Designing a minibinder against KmtR

The target is the HTH-type transcriptional regulator KmtR: MDPMTEAAAPAVAPAASLSHPVEPDQERLDTATETFRMLADPTRLHILWILTRGEADVTALIEQTGGSRTAVSQHLAKLRFTGLVDTRKEGRRVIYRIHDGHLSRLILEGINHADHVVTGEPPHA

We start from this minibinder: SKKEIIEKLKKLAKKAVYYLENGEYDKAEDTIDEIASILRSAGKKEKNEYFDIVAAELKKSGNEEALDLFFSAFQ

Structure prediction before any mutation:
Amino acid sequence: MDPMTEAAAPAVAPAASLSHPVEPDQERLDTATETFRMLADPTRLHILWILTRGEADVTALIEQTGGSRTAVSQHLAKLRFTGLVDTRKEGRRVIYRIHDGHLSRLILEGINHADHVVTGEPPHA
Amino acid sequence: SKKEIIEKLKKLAKKAVYYLENGEYDKAEDTIDEIASILRSAGKKEKNEYFDIVAAELKKSGNEEALDLFFSAFQ
């Protein structure tokens, strides 16, 4: 009895010419570029990563990042204004959260990639 | 034009600082609201650039109250 039956090889993929992915238009390229530009700041990226873990107010974000009130407040205002985070009021506090799950996954994949680089993954696999 | 909008934003930022330094808080708030309106009407790419220009102008003034007022417009 052979317990190691290999799964059937997948069928030949559909004809590549019929499944060609649609190239993004300029509006989508510009939008994605602005999103990446917003991620290209270590403090802003740190804020966004914290928000992937749960919502927070400005005081919690200052404490966790070690940034100044002014710097963190500017980053948050810019993130809110550009639509990468949403807010709601809870009494006198403003609570920040990541806009959507796509953004959360983008941030987490970026950090995962950085961890791979830092831990010294061999350059030849 | 983009150049004219940037010049207007810088003038409004300086005016907001002037009003705050002279204790004219209602006028400063109105001026910040005008800046925010211009930013909200801008195209997506220009919003980032215009935000940074206003923030830089306000930082150059050294007036922390002006910065706080500006950031609060986007809470």

Every structure and effect here is computed rather than measured, with each effect drawn from a comparison of predicted interfaces.

1. N48A+D68L+F71Y is predicted to make the binder far less potent than the reference, our best design so far, which for now is the starting one. In the reference, binder F71 rests on target S73, Q74 and A77, binder N48 grazes target E34, M38, K78 and T82, and binder D68 has no lasting contact. The mutant cannot be placed reliably on the target, so we have no new contacts to read and cannot single out one edit. We keep the starting design.

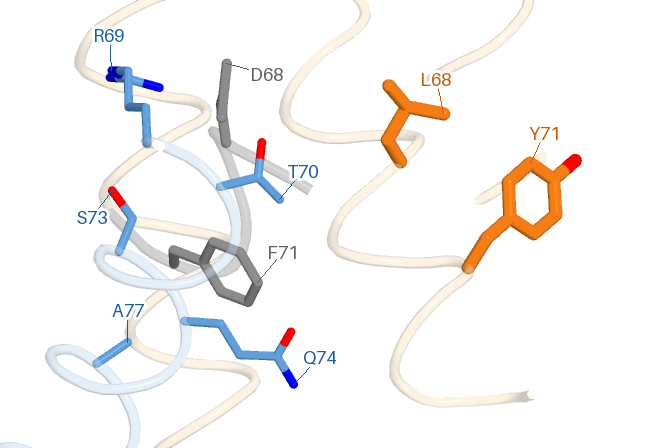
F71Y and D68L laid onto the earlier pose near target R69, T70, S73, Q74 and A77, with old side chains in gray, new ones in orange and target residues in blue. In every panel, a dashed line is a polar contact in that particular model; some don't hold up in repeat predictions, and the text doesn't count them.

2. The binder with N48G is a much weaker predicted hit than the reference. Asparagine here only brushes the target, yet with glycine the complex has no dependable arrangement. The position lies in the binder's third helix, and glycine tends to loosen helices, so the cost may be structural. We leave this edit behind.

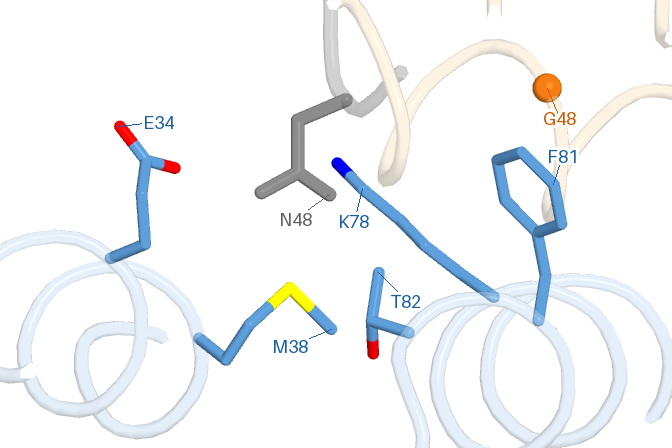
N48G laid onto the earlier pose, with target E34, M38, K78, F81 and T82.

3. The D68M mutant shows far better predicted binding. The aspartate, in the binder's fourth helix, has no consistent partner, whereas methionine lies against target S73. A flexible, uncharged side chain probably suits this spot because it can cover surface without the cost of taking a charge out of water. D68M goes into the reference.

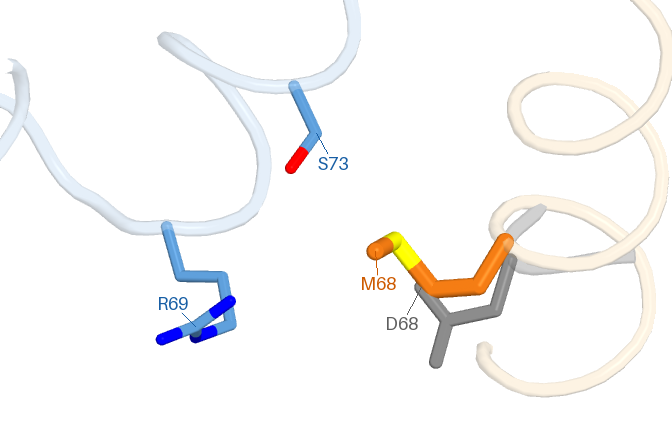
D68M beside target R69 and S73.

4. L39M is expected to render the binder more potent than the reference. Both side chains reach from the second helix to target F81, and the unbranched methionine may fit the ring more comfortably. Elsewhere, binder K45 comes to rest on target E34, while binder K44 loses a salt bridge to target E27. We carry L39M forward with D68M.

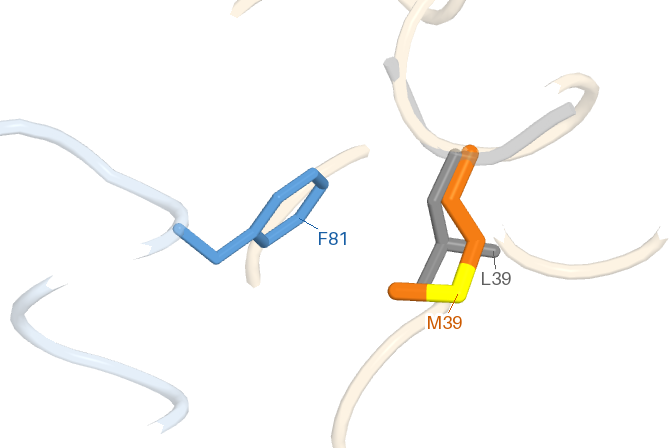
L39M beside target F81.

5. With F74I, the binder is a weaker predicted hit. Binder F74, in the fourth helix, spans target A77 and F81, but isoleucine reaches only F81. Nearby, binder Q75 trades target V94 for A77 and R80, and binder M68 picks up target T70. These new contacts apparently do not make up for the broad, flat ring, and we keep the phenylalanine.

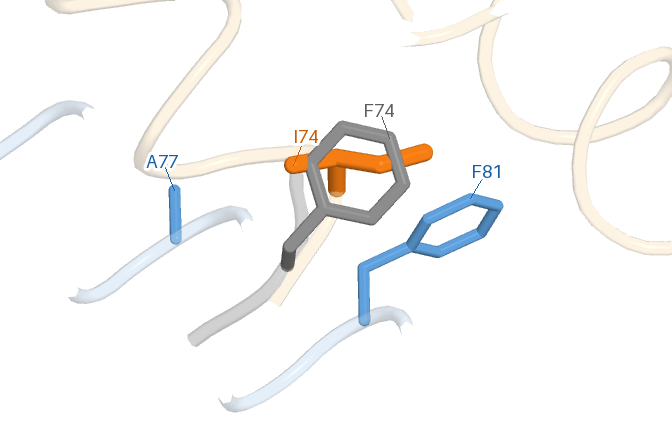
F74I with target A77 and F81.

6. The M39F mutant shows much poorer binding in the prediction. Binder M39 touches target F81, and we might imagine two rings pairing well there, but the new phenylalanine makes no sustained contact with the target. It may be too bulky and rigid to follow the path that leucine and methionine take. Methionine stays.

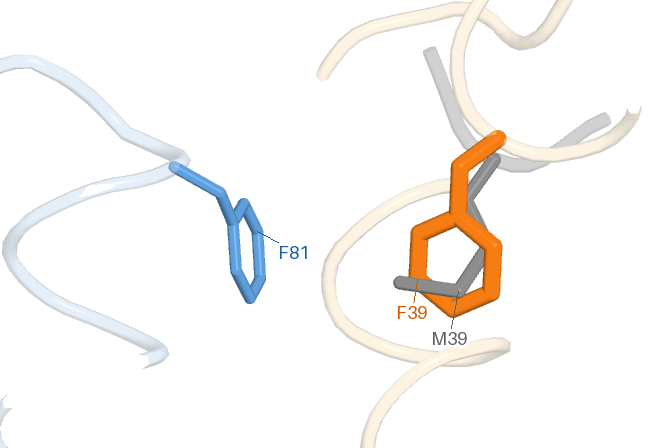
M39F with target F81.

7. F71Y is predicted to leave the binder less potent than the reference. Tyrosine keeps the ring's contacts with target S73, Q74 and A77, and adds a hydrogen bond to that same Q74. The contacts therefore do not explain the loss, and an extra hydrogen bond is no guarantee of a gain. The reference is unchanged.

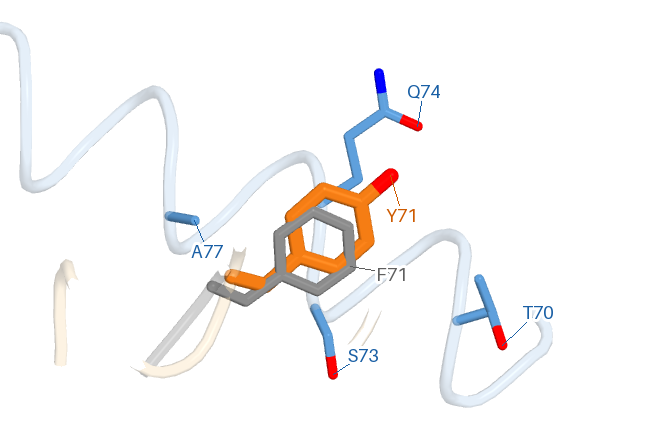
F71Y among target T70, S73, Q74 and A77.

8. The binder with K47H+F71Y+F74I is modelled as a much weaker hit. Binder H47 meets target F81 as the lysine does, Y71 again adds a hydrogen bond to target Q74, and I74 again loses target A77. Binder K45 also leaves target E34, and binder Q75 shifts from target V94 to R80. Two of these edits are setbacks on their own, so their costs may add up, though we cannot separate out the histidine's share. We keep none of them.

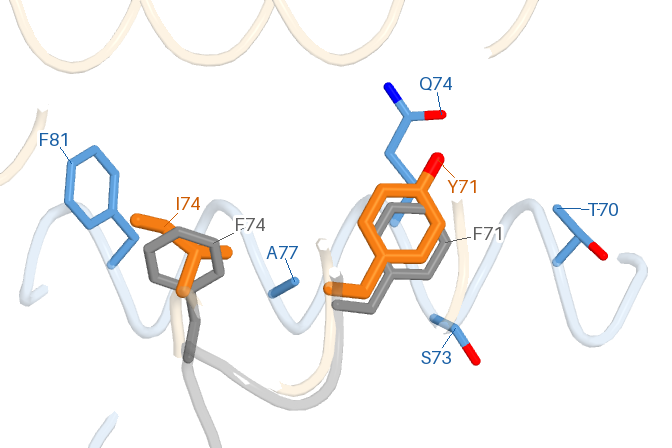
F71Y and F74I with target T70, S73, Q74, A77 and F81.

9. The A55N mutant shows essentially unchanged predicted binding. Alanine, in the third helix, only just reaches target Q74, while the longer asparagine settles against it. However, that glutamine loses its contact with binder F51 and its hydrogen bond with binder K59. Binder K45 also exchanges target E34 for a salt bridge with target D30. Gains and losses plausibly cancel, and the reference stands.

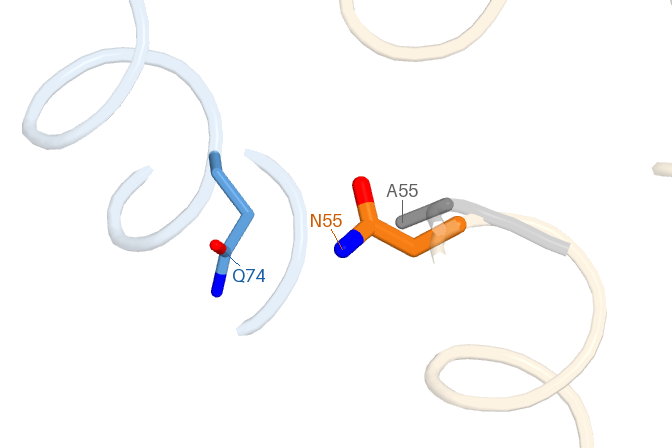
A55N beside target Q74.

10. A36L+A55N+F71Y is computed to make the binder more potent than the reference. Binder position 36, in the second helix, has no regular target contact before or after. Binder N55 leans on target Q74, and Y71 covers target S73, Q74 and A77, now without the hydrogen bond. Binder F74 gains target R80, while F51 loses target Q74. Alone, A55N is neutral and F71Y unfavorable, so perhaps leucine adjusts how the helices sit, or the two edits around the glutamine cooperate. We cannot credit any one, and all three enter the reference.

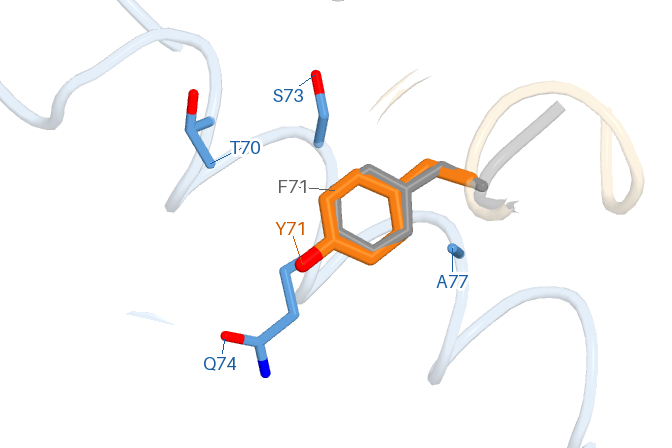
F71Y with target T70, S73, Q74 and A77.

11. The binder with K47H is a comparable predicted hit to this new reference. Lysine and histidine both lie against target F81 from the third helix. That suggests the position supplies some surface for the ring and has little need of a full positive charge. We stay with lysine.

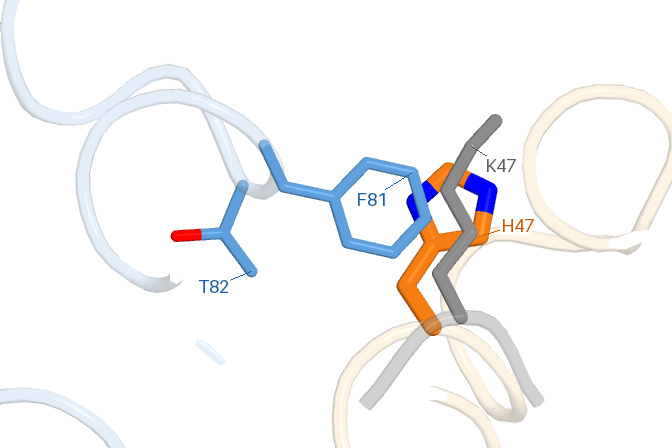
K47H beside target F81 and T82.

12. The Y19H+E46L+K47H mutant shows about the same modelled binding as the reference. Binder positions 19 and 46, in the first and third helices, form no persistent target contact with either their old or new side chains, and H47 preserves the contact with target F81. An interface that changes so little fits the result, and we take none of these edits forward.

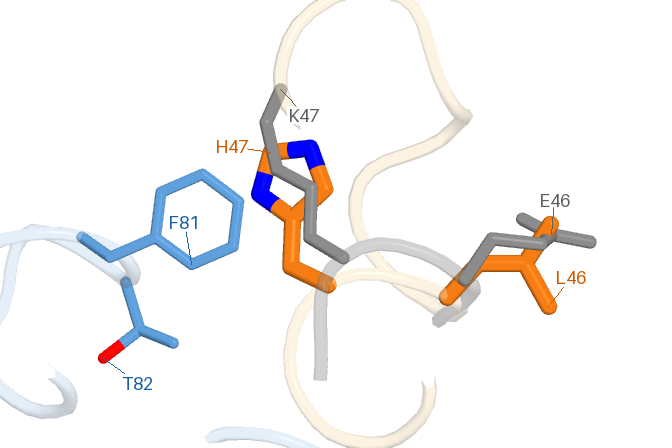
K47H and E46L with target F81 and T82.

13. F74W is predicted to render the binder far less potent. Binder F74 now touches target A77, R80 and F81, while tryptophan holds A77 and F81 but loses R80. Its larger double ring probably fits this space poorly. Taken with the isoleucine result, this suggests that shape matters here beyond being hydrophobic or aromatic. Phenylalanine remains.

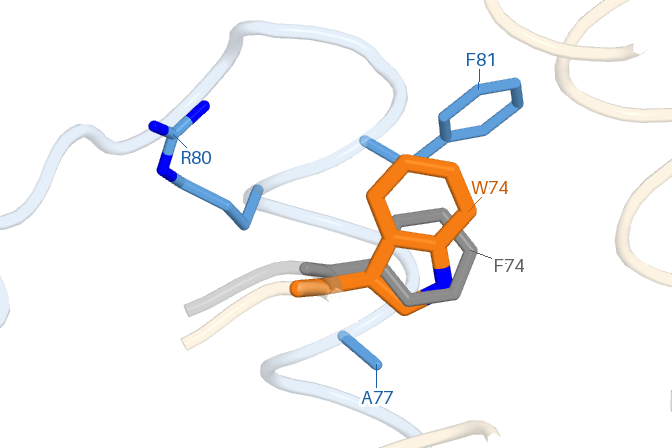
F74W with target A77, R80 and F81.

14. With S41A+N48A+L67T, the binder is expected to be a comparable hit. Binder position 41 has no regular target partner either way, and T67 gives up leucine's faint touch on target T70. Binder N48 skims target E34, M38 and K78, and A48 skims target M38, K78 and T82. So the asparagine is dispensable in this setting. Since alanine favors helices, this fits a backbone explanation for the glycine result, although the surrounding sequence differs. The reference stays as it is.

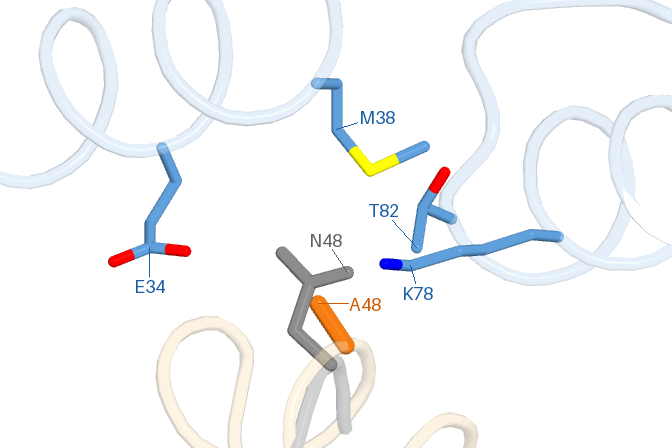
N48A near target E34, M38, K78 and T82.

15. The K47R+F51Y+N55R mutant shows far poorer predicted binding. Binder R47 still meets target F81, and R55 still meets target Q74. Binder Y51 keeps target A77, K78 and F81 and adds a hydrogen bond to the backbone of target Q74. Nothing in these contacts accounts for the drop. Burying a hydroxyl or adding positive charge near target K78 could be costly, but this mutant isolates neither. We discard all three edits.

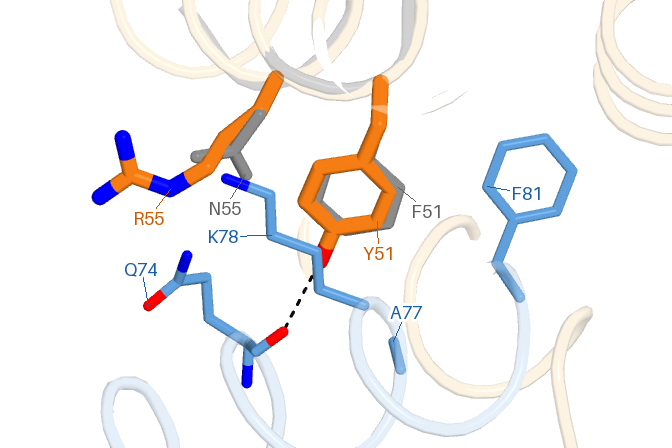
F51Y and N55R with target Q74, A77, K78 and F81.

16. E64G is predicted to leave the binder about as potent as the reference. Glutamate, in the fourth helix, forms a hydrogen bond to target T70, and glycine gives up that contact. The bond seems to contribute little, perhaps because water can satisfy both partners equally well. We retain the glutamate.

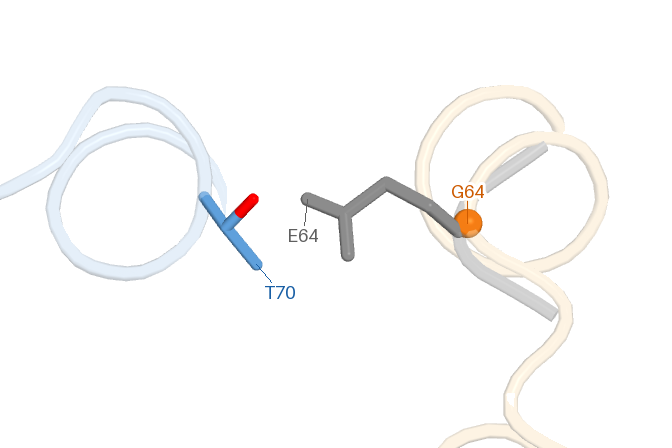
E64G beside target T70.

17. The binder with F74I, now made on the current reference, is again a weaker predicted hit. This time isoleucine keeps the phenylalanine's partners, target A77, R80 and F81, and binder F51 regains target Q74. Lost partners therefore cannot be the general explanation. Both isoleucine results could instead reflect a less snug fit, or a side chain whose branch near the backbone sits less easily in a helix. We keep F74.

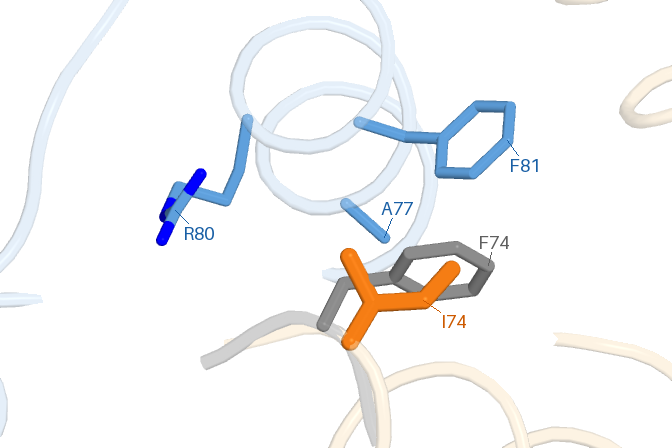
F74I with target A77, R80 and F81.

The best design overall carries A36L+L39M+A55N+D68M+F71Y. It has a confidently modelled interface and is predicted to bind far better than the starting design.

Here is its sequence: SKKEIIEKLKKLAKKAVYYLENGEYDKAEDTIDEILSIMRSAGKKEKNEYFDIVNAELKKSGNEEALMLFYSAFQ

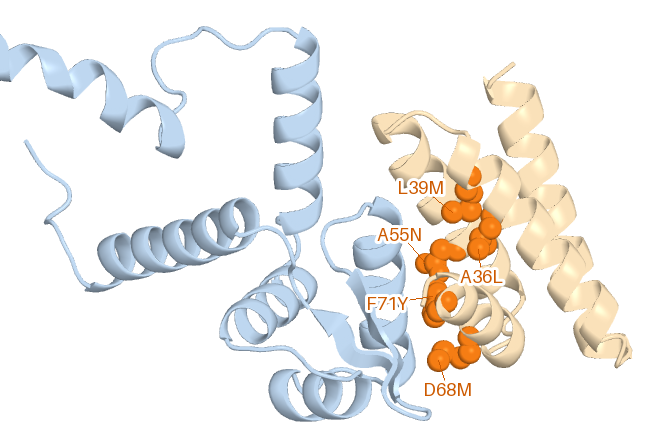
The whole final complex, with the target in pale blue, the binder in pale orange and the side chains that differ from the start as orange spheres.

So what does KmtR want from a binder? The predictions favor well-fitted hydrophobic side chains over the target helix that runs through S73, Q74, A77, K78, R80 and F81. Binder F51 and F74 cover target A77 and F81, and phenylalanine is the best residue tried at binder position 74. Methionine is preferred at binder position 68, where it reaches target S73 and brings the largest predicted gain, and at binder position 39, against target F81. Binder position 71 lays an aromatic ring across target S73, Q74 and A77, with tyrosine favored only in the company of binder L36 and N55.

Around that center, binder D52 forms a salt bridge with target K78, and binder K44, K45 and Q75 touch target T31, E34 and V94 respectively, though no edit tests them directly. Binder position 47 accepts lysine or histidine, and the hydrogen bond from binder E64 appears optional. On the binder, the predictions argue against glycine at 48, phenylalanine at 39, isoleucine or tryptophan at 74, and the combination K47R+F51Y+N55R. Overall, they favor side chains that match the shape of the target helix over extra bulk or extra hydrogen bonds.